The target is the bacterial toxin HigB-2.

Target sequence: MTREFIGLPEFLNRWYKAGLNDNDLCELELYLCKYPEKGVLIKGTDGLRKIRWKRESKGKSGGMRVLYVDFLYFEKIYLISVYTKSDKANISNREKKDIKKLIELLKNELERKRIK

Starting nanobody, numbered sequentially along the chain: QVQLVESGGGLVQTGGSLRLSCAASGRTSNIEGTGWFRQAPGKEREFVSSIYFSDDETFYANSVKGRFTISRDNAKNTVYLQMNSLKAEDTAVYYCAAIQLLGITGGILRFKAYWGQGTQVTVSS

A model of the two together, with the target as the first chain:
Amino acid sequence: MTREFIGLPEFLNRWYKAGLNDNDLCELELYLCKYPEKGVLIKGTDGLRKIRWKRESKGKSGGMRVLYVDFLYFEKIYLISVYTKSDKANISNREKKDIKKLIELLKNELERKRIK
Amino acid sequence: QVQLVESGGGLVQTGGSLRLSCAASGRTSNIEGTGWFRQAPGKEREFVSSIYFSDDETFYANSVKGRFTISRDNAKNTVYLQMNSLKAEDTAVYYCAAIQLLGITGGILRFKAYWGQGTQVTVSS
Repeated sequence: MTREFIGLPEFLNRWYKAGLNDNDLCELELYLCKYPEKGVLIKGTDGLRKIRWKRESKGKSGGMRVLYVDFLYFEKIYLISVYTKSDKANISNREKKDIKKLIELLKNELERKRIK
Repeated sequence: QVQLVESGGGLVQTGGSLRLSCAASGRTSNIEGTGWFRQAPGKEREFVSSIYFSDDETFYANSVKGRFTISRDNAKNTVYLQMNSLKAEDTAVYYCAAIQLLGITGGILRFKAYWGQGTQVTVSS
């Protein structure tokens, strides 16, 4: 049930550039705590999930696509990136490979700290 | 590190009122917001209301707007949900959740989410 959320610089930059604020971020995090596995797993990334999200409290039409990874064993969710449908329909194969490398680095770092 | 305990649930007749409490204890500094969610049997957990501590901005699901009021008592580390004009459809387990800012390091922002165990609200005719 409990999760730590880690907002990476790419995610934070895109979030605020999209006009979203800290209250919007809190709402997203509350939502992901409720349904950490609701996002669709993206093949070829070793755990990247994509979820369509709109701010329920403000009743917005259209929505954001949030990319995240849930490391269930470590009780951590990394917020990787965010975009709108007008920005792109899907992430590219190059982006998938780059994100997979990032996820592997994050996992290795988490495993290294646990073994200490 | 933060414990949330809901209270105030119970059995009430249609049209009645209840006040739920979400008491936070432990290291409660830097809680950025608190929300209420509910789950009826066989249904997905749904958003009810939230309050954000930076500006006390409040939000409500359309199904409860005008009937429910969220508020907080900063001195008691407690958030309240006043539920008026209750309907059978409001029957559910009500959960509170809180988001705590842990810090900013190297452009990385960290938060931790906490949930209470829930309190049952049953509305009968």

Every structure and effect described here was computed, by comparing predicted interfaces, and none was measured.

## Alanine at position 52

Relative to the starting nanobody, alanine in place of Tyr52 in CDR2 weakened the predicted association with the target. The substitution removed an aromatic ring and its hydroxyl, but neither nanobody could be placed on the toxin with confidence, so no particular contact could be blamed.

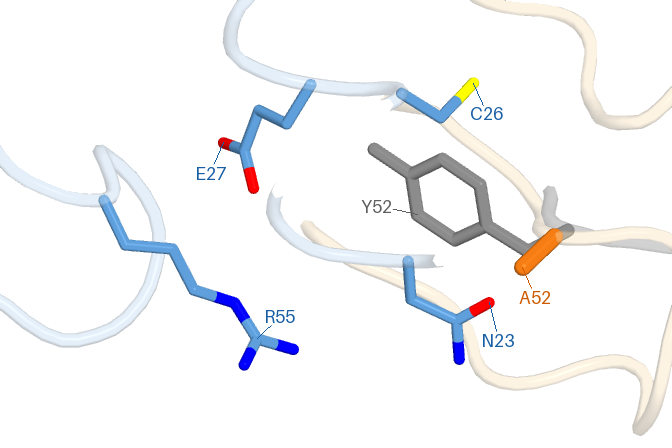
Alanine in place of Tyr52 near target Asn23, Cys26, Glu27 and Arg55, with the old side chain gray, the new one orange and the target's residues blue. In every panel, a dashed line is a polar contact in that particular model; only those that persist from model to model count as bonds in the text.

## Histidine at position 99

The outcome of histidine in place of Ile99 in CDR3 was a predicted loss of binding. A polar ring may have been a poor substitute for a branched hydrocarbon, though the placement remained too uncertain to tell. Ile99 stayed.

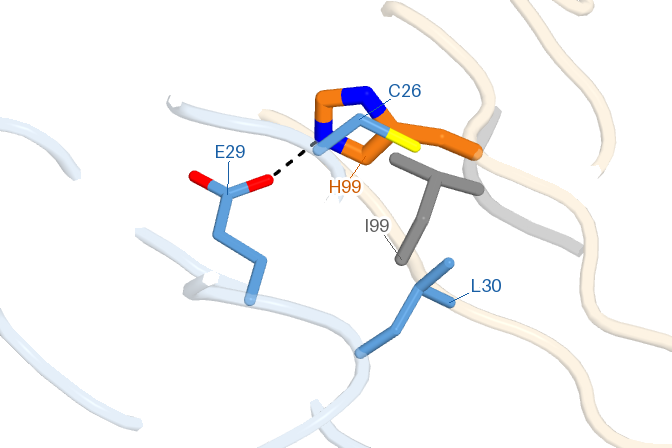
Histidine in place of Ile99, with target Cys26, Glu29 and Leu30.

## Positions 111 and 114

With glutamate in place of Phe111 and histidine in place of Tyr114, both in CDR3, the modelled interaction suffered. Both substitutions made an aromatic position more polar. Without a reliable binding mode their effects could not be explained, and the starting sequence remained the current lead.

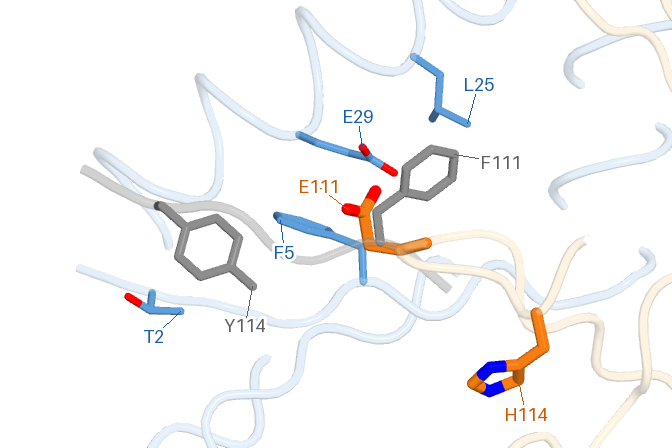
Glutamate at 111 and histidine at 114, with target Thr2, Phe5, Leu25 and Glu29.

## Leucine at position 52

Leucine in place of Tyr52 made predicted binding weaker, again without a trustworthy placement. Since neither alanine nor leucine matched tyrosine, I inferred that the position needed something beyond a hydrophobic side chain, perhaps the ring or its hydroxyl.

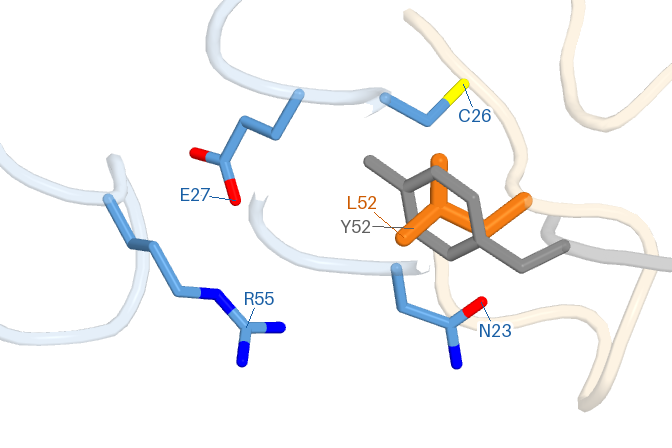
Leucine in place of Tyr52, with target Asn23, Cys26, Glu27 and Arg55.

## Positions 32 and 98

Once arginine was put in place of Glu32 in CDR1 and valine in place of Ala98 in CDR3, the predicted interaction was strengthened. The nanobody now took up a credible position, with Arg32 forming a salt bridge to the toxin's Asp22. Val98 made no consistent contact with the target. Reversing the charge beside an acidic residue was the likelier explanation, although valine could have helped indirectly. This design became the current lead.

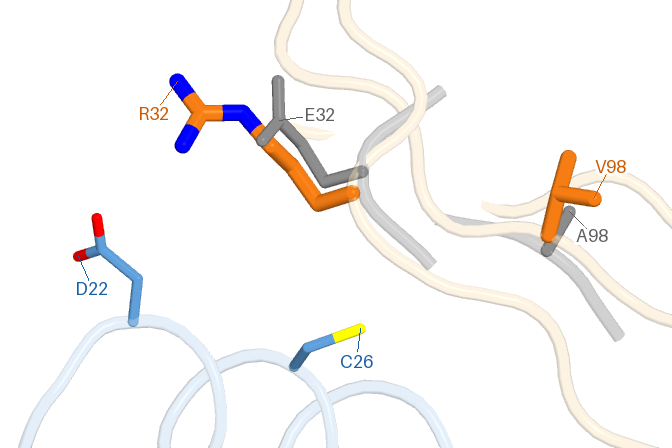
Arginine at 32 and valine at 98, with target Asp22 and Cys26.

## Glutamate at position 55

Relative to the current lead, glutamate in place of Asp55 in CDR2 strengthened the computed association. Asp55 had been hydrogen-bonded to target Asn23. The longer glutamate made no lasting contact, and the backbone of the nanobody's Ser54 bonded to Asn23 instead. The benefit may have come from how the loop settled against that helix residue. Glu55 was carried forward.

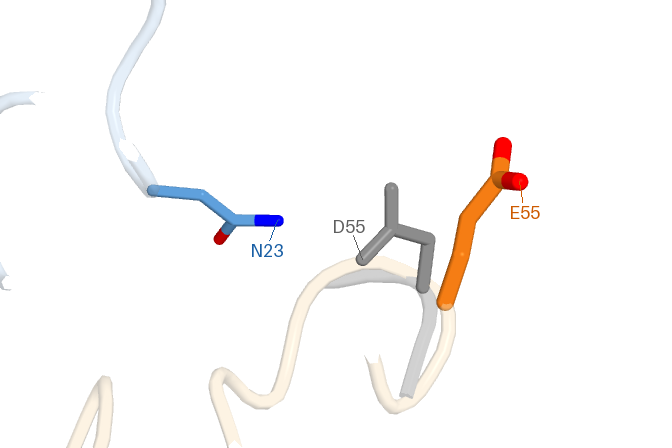
Glutamate in place of Asp55, with target Asn23.

## Positions 109 and 111

The outcome of arginine in place of Leu109 and serine in place of Phe111, both in CDR3, was a large predicted gain in binding. The backbone at these positions paired with the toxin's strand, at Gly7 and Phe5 respectively, before and after.

Arg109 kept leucine's contact with target Leu12, reached Leu25, and formed salt bridges with Asp22 and Glu29. Its long aliphatic stem and charged tip suited this mix of hydrophobic and acidic residues. Phe111 had lain against target Leu25 and Glu29, whereas Ser111 hydrogen-bonded to Glu29 and may have left room for the arginine. The pair was kept, despite framework Phe37 losing contact with target Leu30.

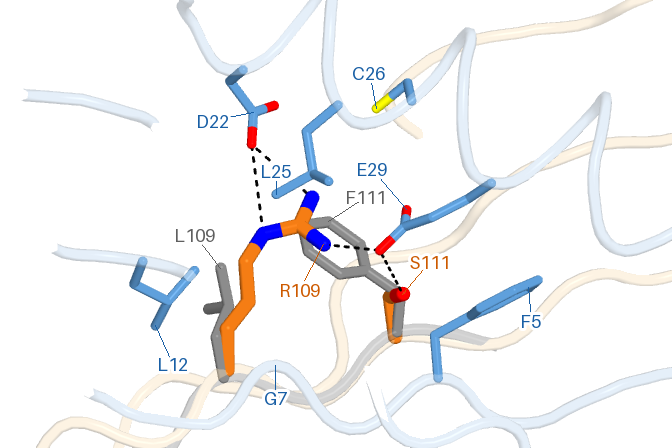
Arginine at 109 and serine at 111, with target Phe5, Gly7, Leu12, Asp22, Leu25, Cys26 and Glu29.

## Positions 102 and 107

With phenylalanine in place of Leu102 and threonine in place of Gly107, both in CDR3, the predicted interaction suffered. Leu102 had rested against target Glu4, which phenylalanine only grazed, although the nanobody's Lys112 gained contact there. Gly107 had skimmed target Gly7, Leu8, Pro9 and Leu12, while threonine leaned on Pro9 alone. The loop may have needed glycine's flexibility, but either substitution could have been responsible. Neither was kept.

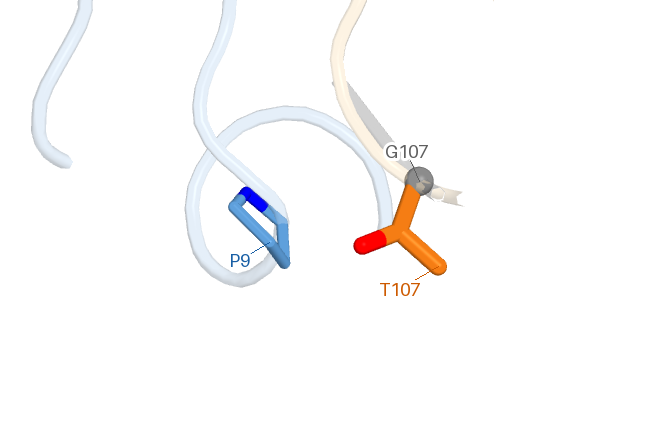
Threonine in place of Gly107, with target Pro9.

## Positions 32 and 107

Lysine in place of Arg32, together with proline in place of Gly107, made modelled binding weaker. Lysine lost the salt bridge to target Asp22 and most of the contact with Cys26. Pro107 settled against the toxin's Pro9, the nanobody's Ile108 lost its hold there, and Lys112 again met target Glu4. Both replacements for Gly107 had thus accompanied a predicted loss, though neither was tried alone. The current lead stood.

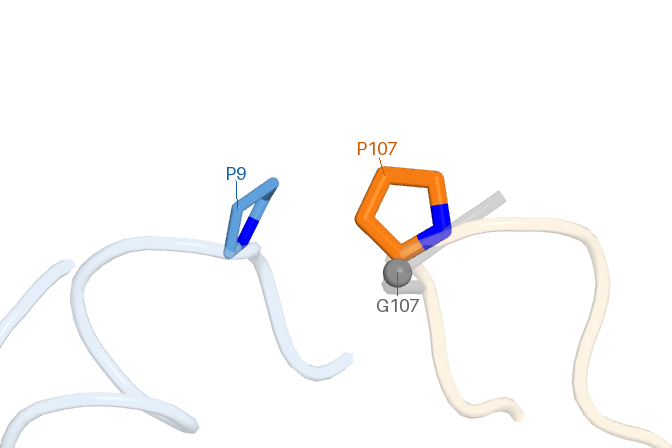
Proline in place of Gly107, with target Pro9.

## Positions 102 and 112

Once histidine was put in place of Leu102 and glutamine in place of Lys112 in CDR3, the predicted interaction stayed about as it was. His102 let go of target Glu4. Lys112 had only brushed target Thr2, Arg3 and Glu4, whereas glutamine hydrogen-bonded to Thr2 and the Arg3 backbone and lay against Glu4. The changes may have cancelled, or both may have mattered little. Neither was carried forward.

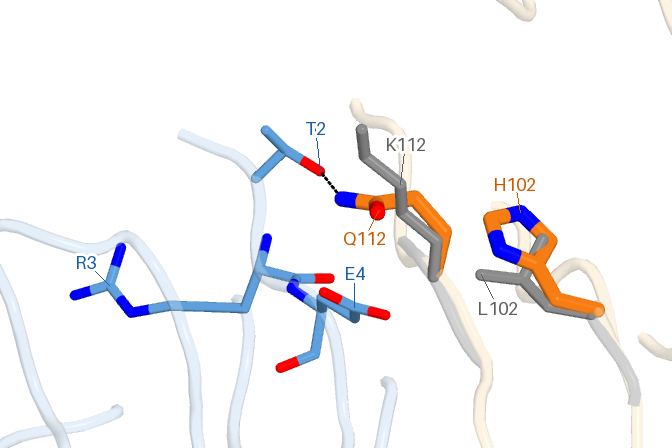
Glutamine at 112 and histidine at 102, with target Thr2, Arg3 and Glu4.

## Positions 32 and 109

Relative to the current lead, glutamate in place of Arg32 and isoleucine in place of Arg109 weakened the predicted association. Ile109 preserved the backbone bond to target Gly7 and the hydrophobic contacts with Leu12 and Leu25, but could not pair with Asp22 or Glu29. Glu32 also lost the bridge to Asp22 and scarcely reached Cys26. In CDR2, Ser54 and Glu57 lost their hydrogen bonds to target Asn23. Removing positive charge opposite an acidic helix was the probable cost, and both arginines stayed.

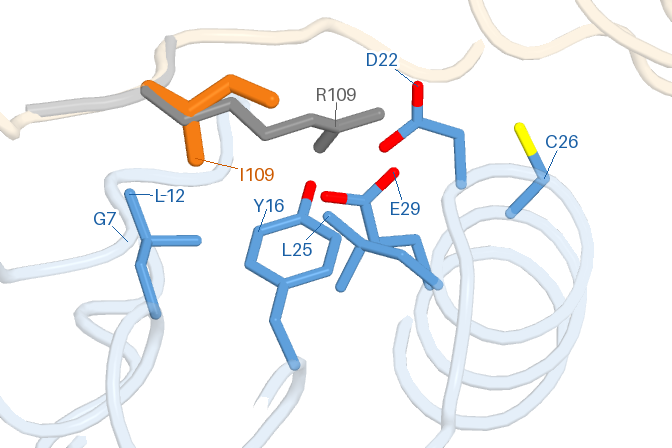
Isoleucine in place of Arg109, with target Gly7, Leu12, Tyr16, Asp22, Leu25, Cys26 and Glu29.

## Positions 54 and 110

The outcome of asparagine in place of Ser54 in CDR2 and tyrosine in place of Arg110 in CDR3 was a predicted gain in binding. Position 54 held target Asn23 through its backbone with either side chain. Position 110 exchanged a salt bridge with target Glu4 for contact with Ile6. Covering that hydrophobic strand residue with a ring may have been worth more than the ion pair, though asparagine's share was not isolated. This design became the current lead.

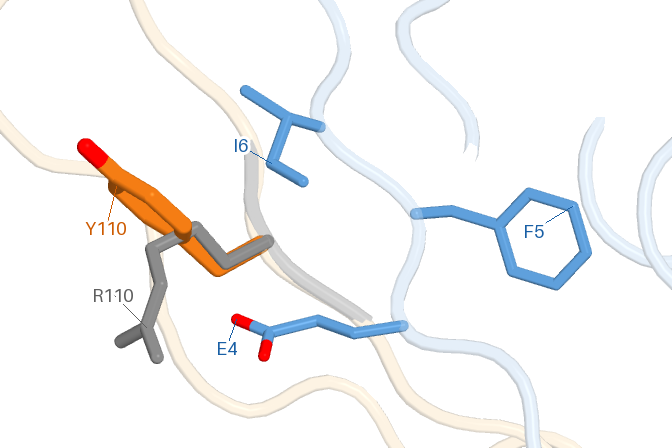
Tyrosine in place of Arg110, with target Glu4, Phe5 and Ile6.

## Positions 32 and 113

With lysine in place of Arg32 and asparagine in place of Ala113 in CDR3, the modelled interaction was essentially unaffected. Lysine stayed against target Cys26 but again lost Asp22. Asn113 kept alanine's backbone pairing with target Arg3 and its contact with Cys33, while adding hydrogen bonds to the Met1 and Arg3 backbone and touching Thr2 and Phe5. These additions may have offset the missing salt bridge, or that bridge may have been dispensable. The current lead was retained.

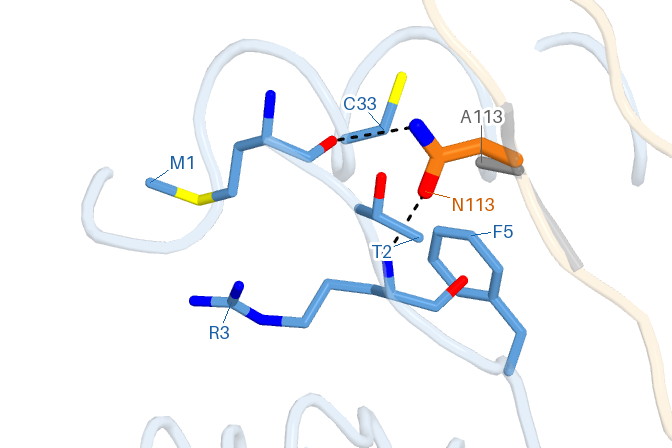
Asparagine in place of Ala113, with target Met1, Thr2, Arg3, Phe5 and Cys33.

## Positions 59 and 111

Histidine in place of Phe59 in CDR2, with lysine in place of Ser111, made predicted binding no different. Position 59 traded contact with target Ser57 for a hydrogen bond to Arg55. Lys111 kept the backbone pairing with target Phe5 and replaced serine's hydrogen bond to Glu29 with a salt bridge.

However, the nanobody's Arg109 lost target Glu29 and Leu25 while gaining a hydrogen bond to Tyr16, and Arg32 lost target Asp22. The added charge seemed to compete for a partner that was already engaged. Neither substitution was kept.

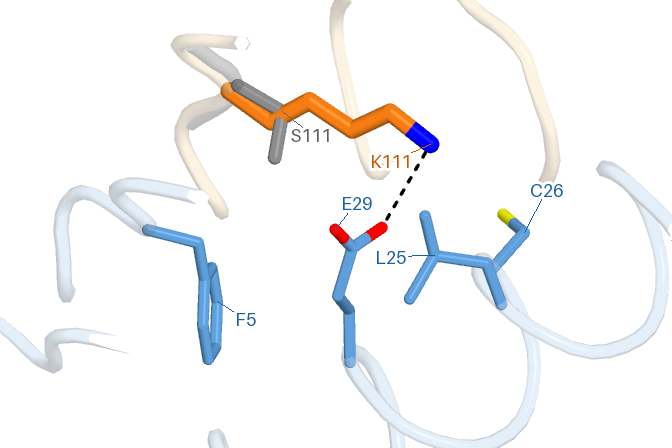
Lysine in place of Ser111, with target Phe5, Leu25, Cys26 and Glu29.

## Positions 57 and 109

Once asparagine was put in place of Glu57 in CDR2 and histidine in place of Arg109, the predicted interaction was severely undermined. His109 retained the backbone bond to target Gly7 and the contacts with Leu12 and Leu25, but this shorter, mostly neutral side chain formed no salt bridges. Asn57 lost glutamate's hydrogen bond to target Asn23, and Asn54 lost its own.

The nanobody's Tyr52 also left target Leu30, while framework Phe37 and Arg45 gained contacts with target Leu30 and Tyr35, suggesting that the whole domain had shifted. The design was set aside.

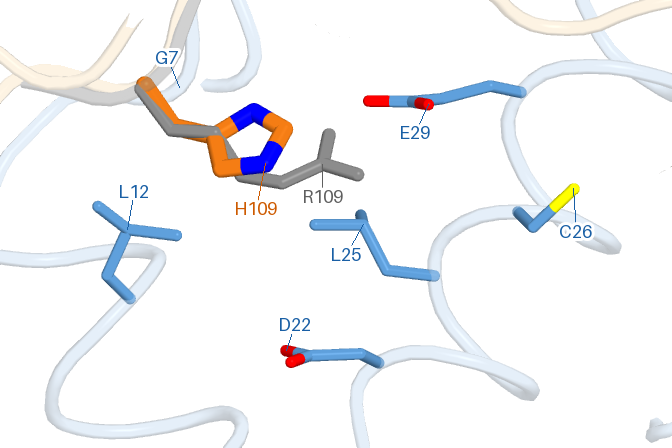
Histidine in place of Arg109, with target Gly7, Leu12, Asp22, Leu25, Cys26 and Glu29.

## Positions 52 and 113

Relative to the current lead, glutamate in place of Tyr52 and valine in place of Ala113 greatly weakened the computed association. Tyrosine had lain across target Asn23, Cys26, Glu27 and Leu30. Glutamate kept only Asn23 and brought negative charge to an acidic helix. Val113 preserved the backbone bond to target Arg3 and the contact with Cys33, adding Phe5 and Leu30. Crowding by valine could not be excluded, but the earlier alanine and leucine designs pointed to the missing tyrosine. Both substitutions were dropped.

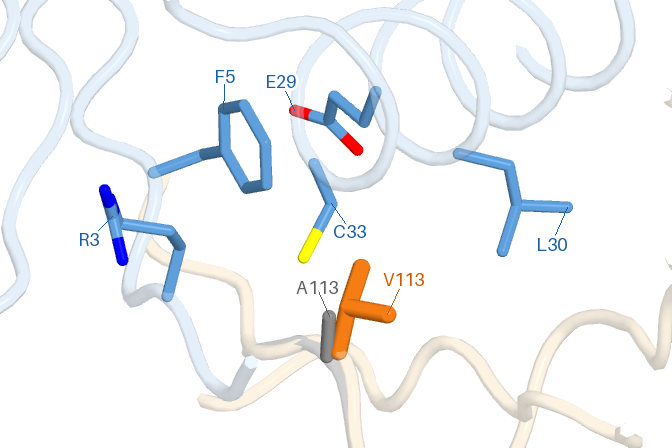
Valine in place of Ala113, with target Arg3, Phe5, Glu29, Leu30 and Cys33.

## Positions 106 and 109

The outcome of aspartate in place of Gly106 and proline in place of Arg109, both in CDR3, was a large predicted loss of binding. Asp106 gave up glycine's faint contact with target Pro9. Proline has no amide hydrogen to donate, and the backbone bond to target Gly7 disappeared, along with the salt bridges and the Leu25 contact. Only Leu12 was still touched. Proline probably accounted for much of the loss, and the current lead stayed.

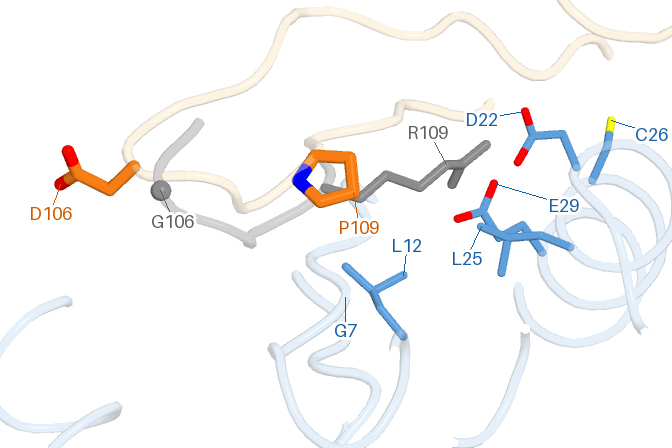
Proline at 109 and aspartate at 106, with target Gly7, Leu12, Asp22, Leu25, Cys26 and Glu29.

## What the predictions favored

The best design was the one that introduced Asn54 and Tyr110, on top of Arg32, Glu55, Val98, Arg109 and Ser111. Its interface was modelled with confidence, and its predicted binding was far stronger than that of the starting nanobody.

Its sequence: QVQLVESGGGLVQTGGSLRLSCAASGRTSNIRGTGWFRQAPGKEREFVSSIYFNEDETFYANSVKGRFTISRDNAKNTVYLQMNSLKAEDTAVYYCAVIQLLGITGGIRYSKAYWGQGTQVTVSS

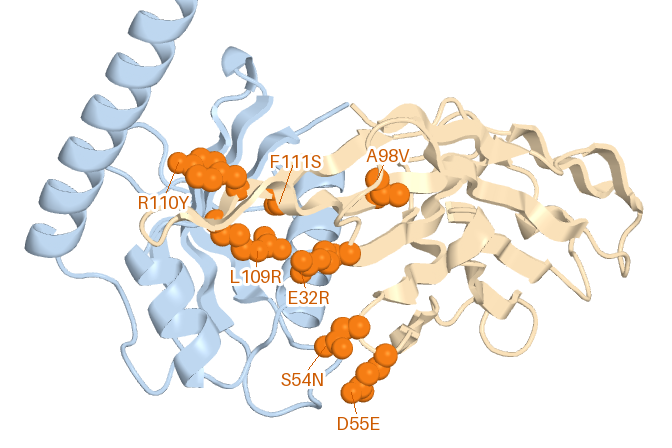
The whole final complex, with the target pale blue, the nanobody pale orange and the side chains that differ from the start as orange spheres.

The predictions favored a CDR3 that ran alongside the toxin's N-terminal strand, with the backbone of positions 109, 111 and 113 bonded to target Gly7, Phe5 and Arg3. On that scaffold they favored arginine at 109, spanning the target's leucines and its Asp22 and Glu29, a small hydrogen-bonding residue at 111, and an aromatic ring at 110 over target Ile6. Alanine sufficed at 113.

Against the acidic helix, they favored tyrosine at 52, hydrophobic Ile99 on target Cys26, Glu29 and Leu30, and hydrogen bonds to target Asn23 from Glu57 and the backbone at 54. Arginine suited position 32, though its salt bridge was sometimes lost without a net predicted cost. Framework Phe37, Arg45 and Trp115 completed the interface around target Met1 and Cys33 to Tyr35.

The predictions argued against replacing Tyr52, removing the charge at 109 or putting proline in the paired strand, and more tentatively against acidic residues facing the helix or replacing Gly107. Extra contacts brought no predicted benefit when they came at the expense of existing ones.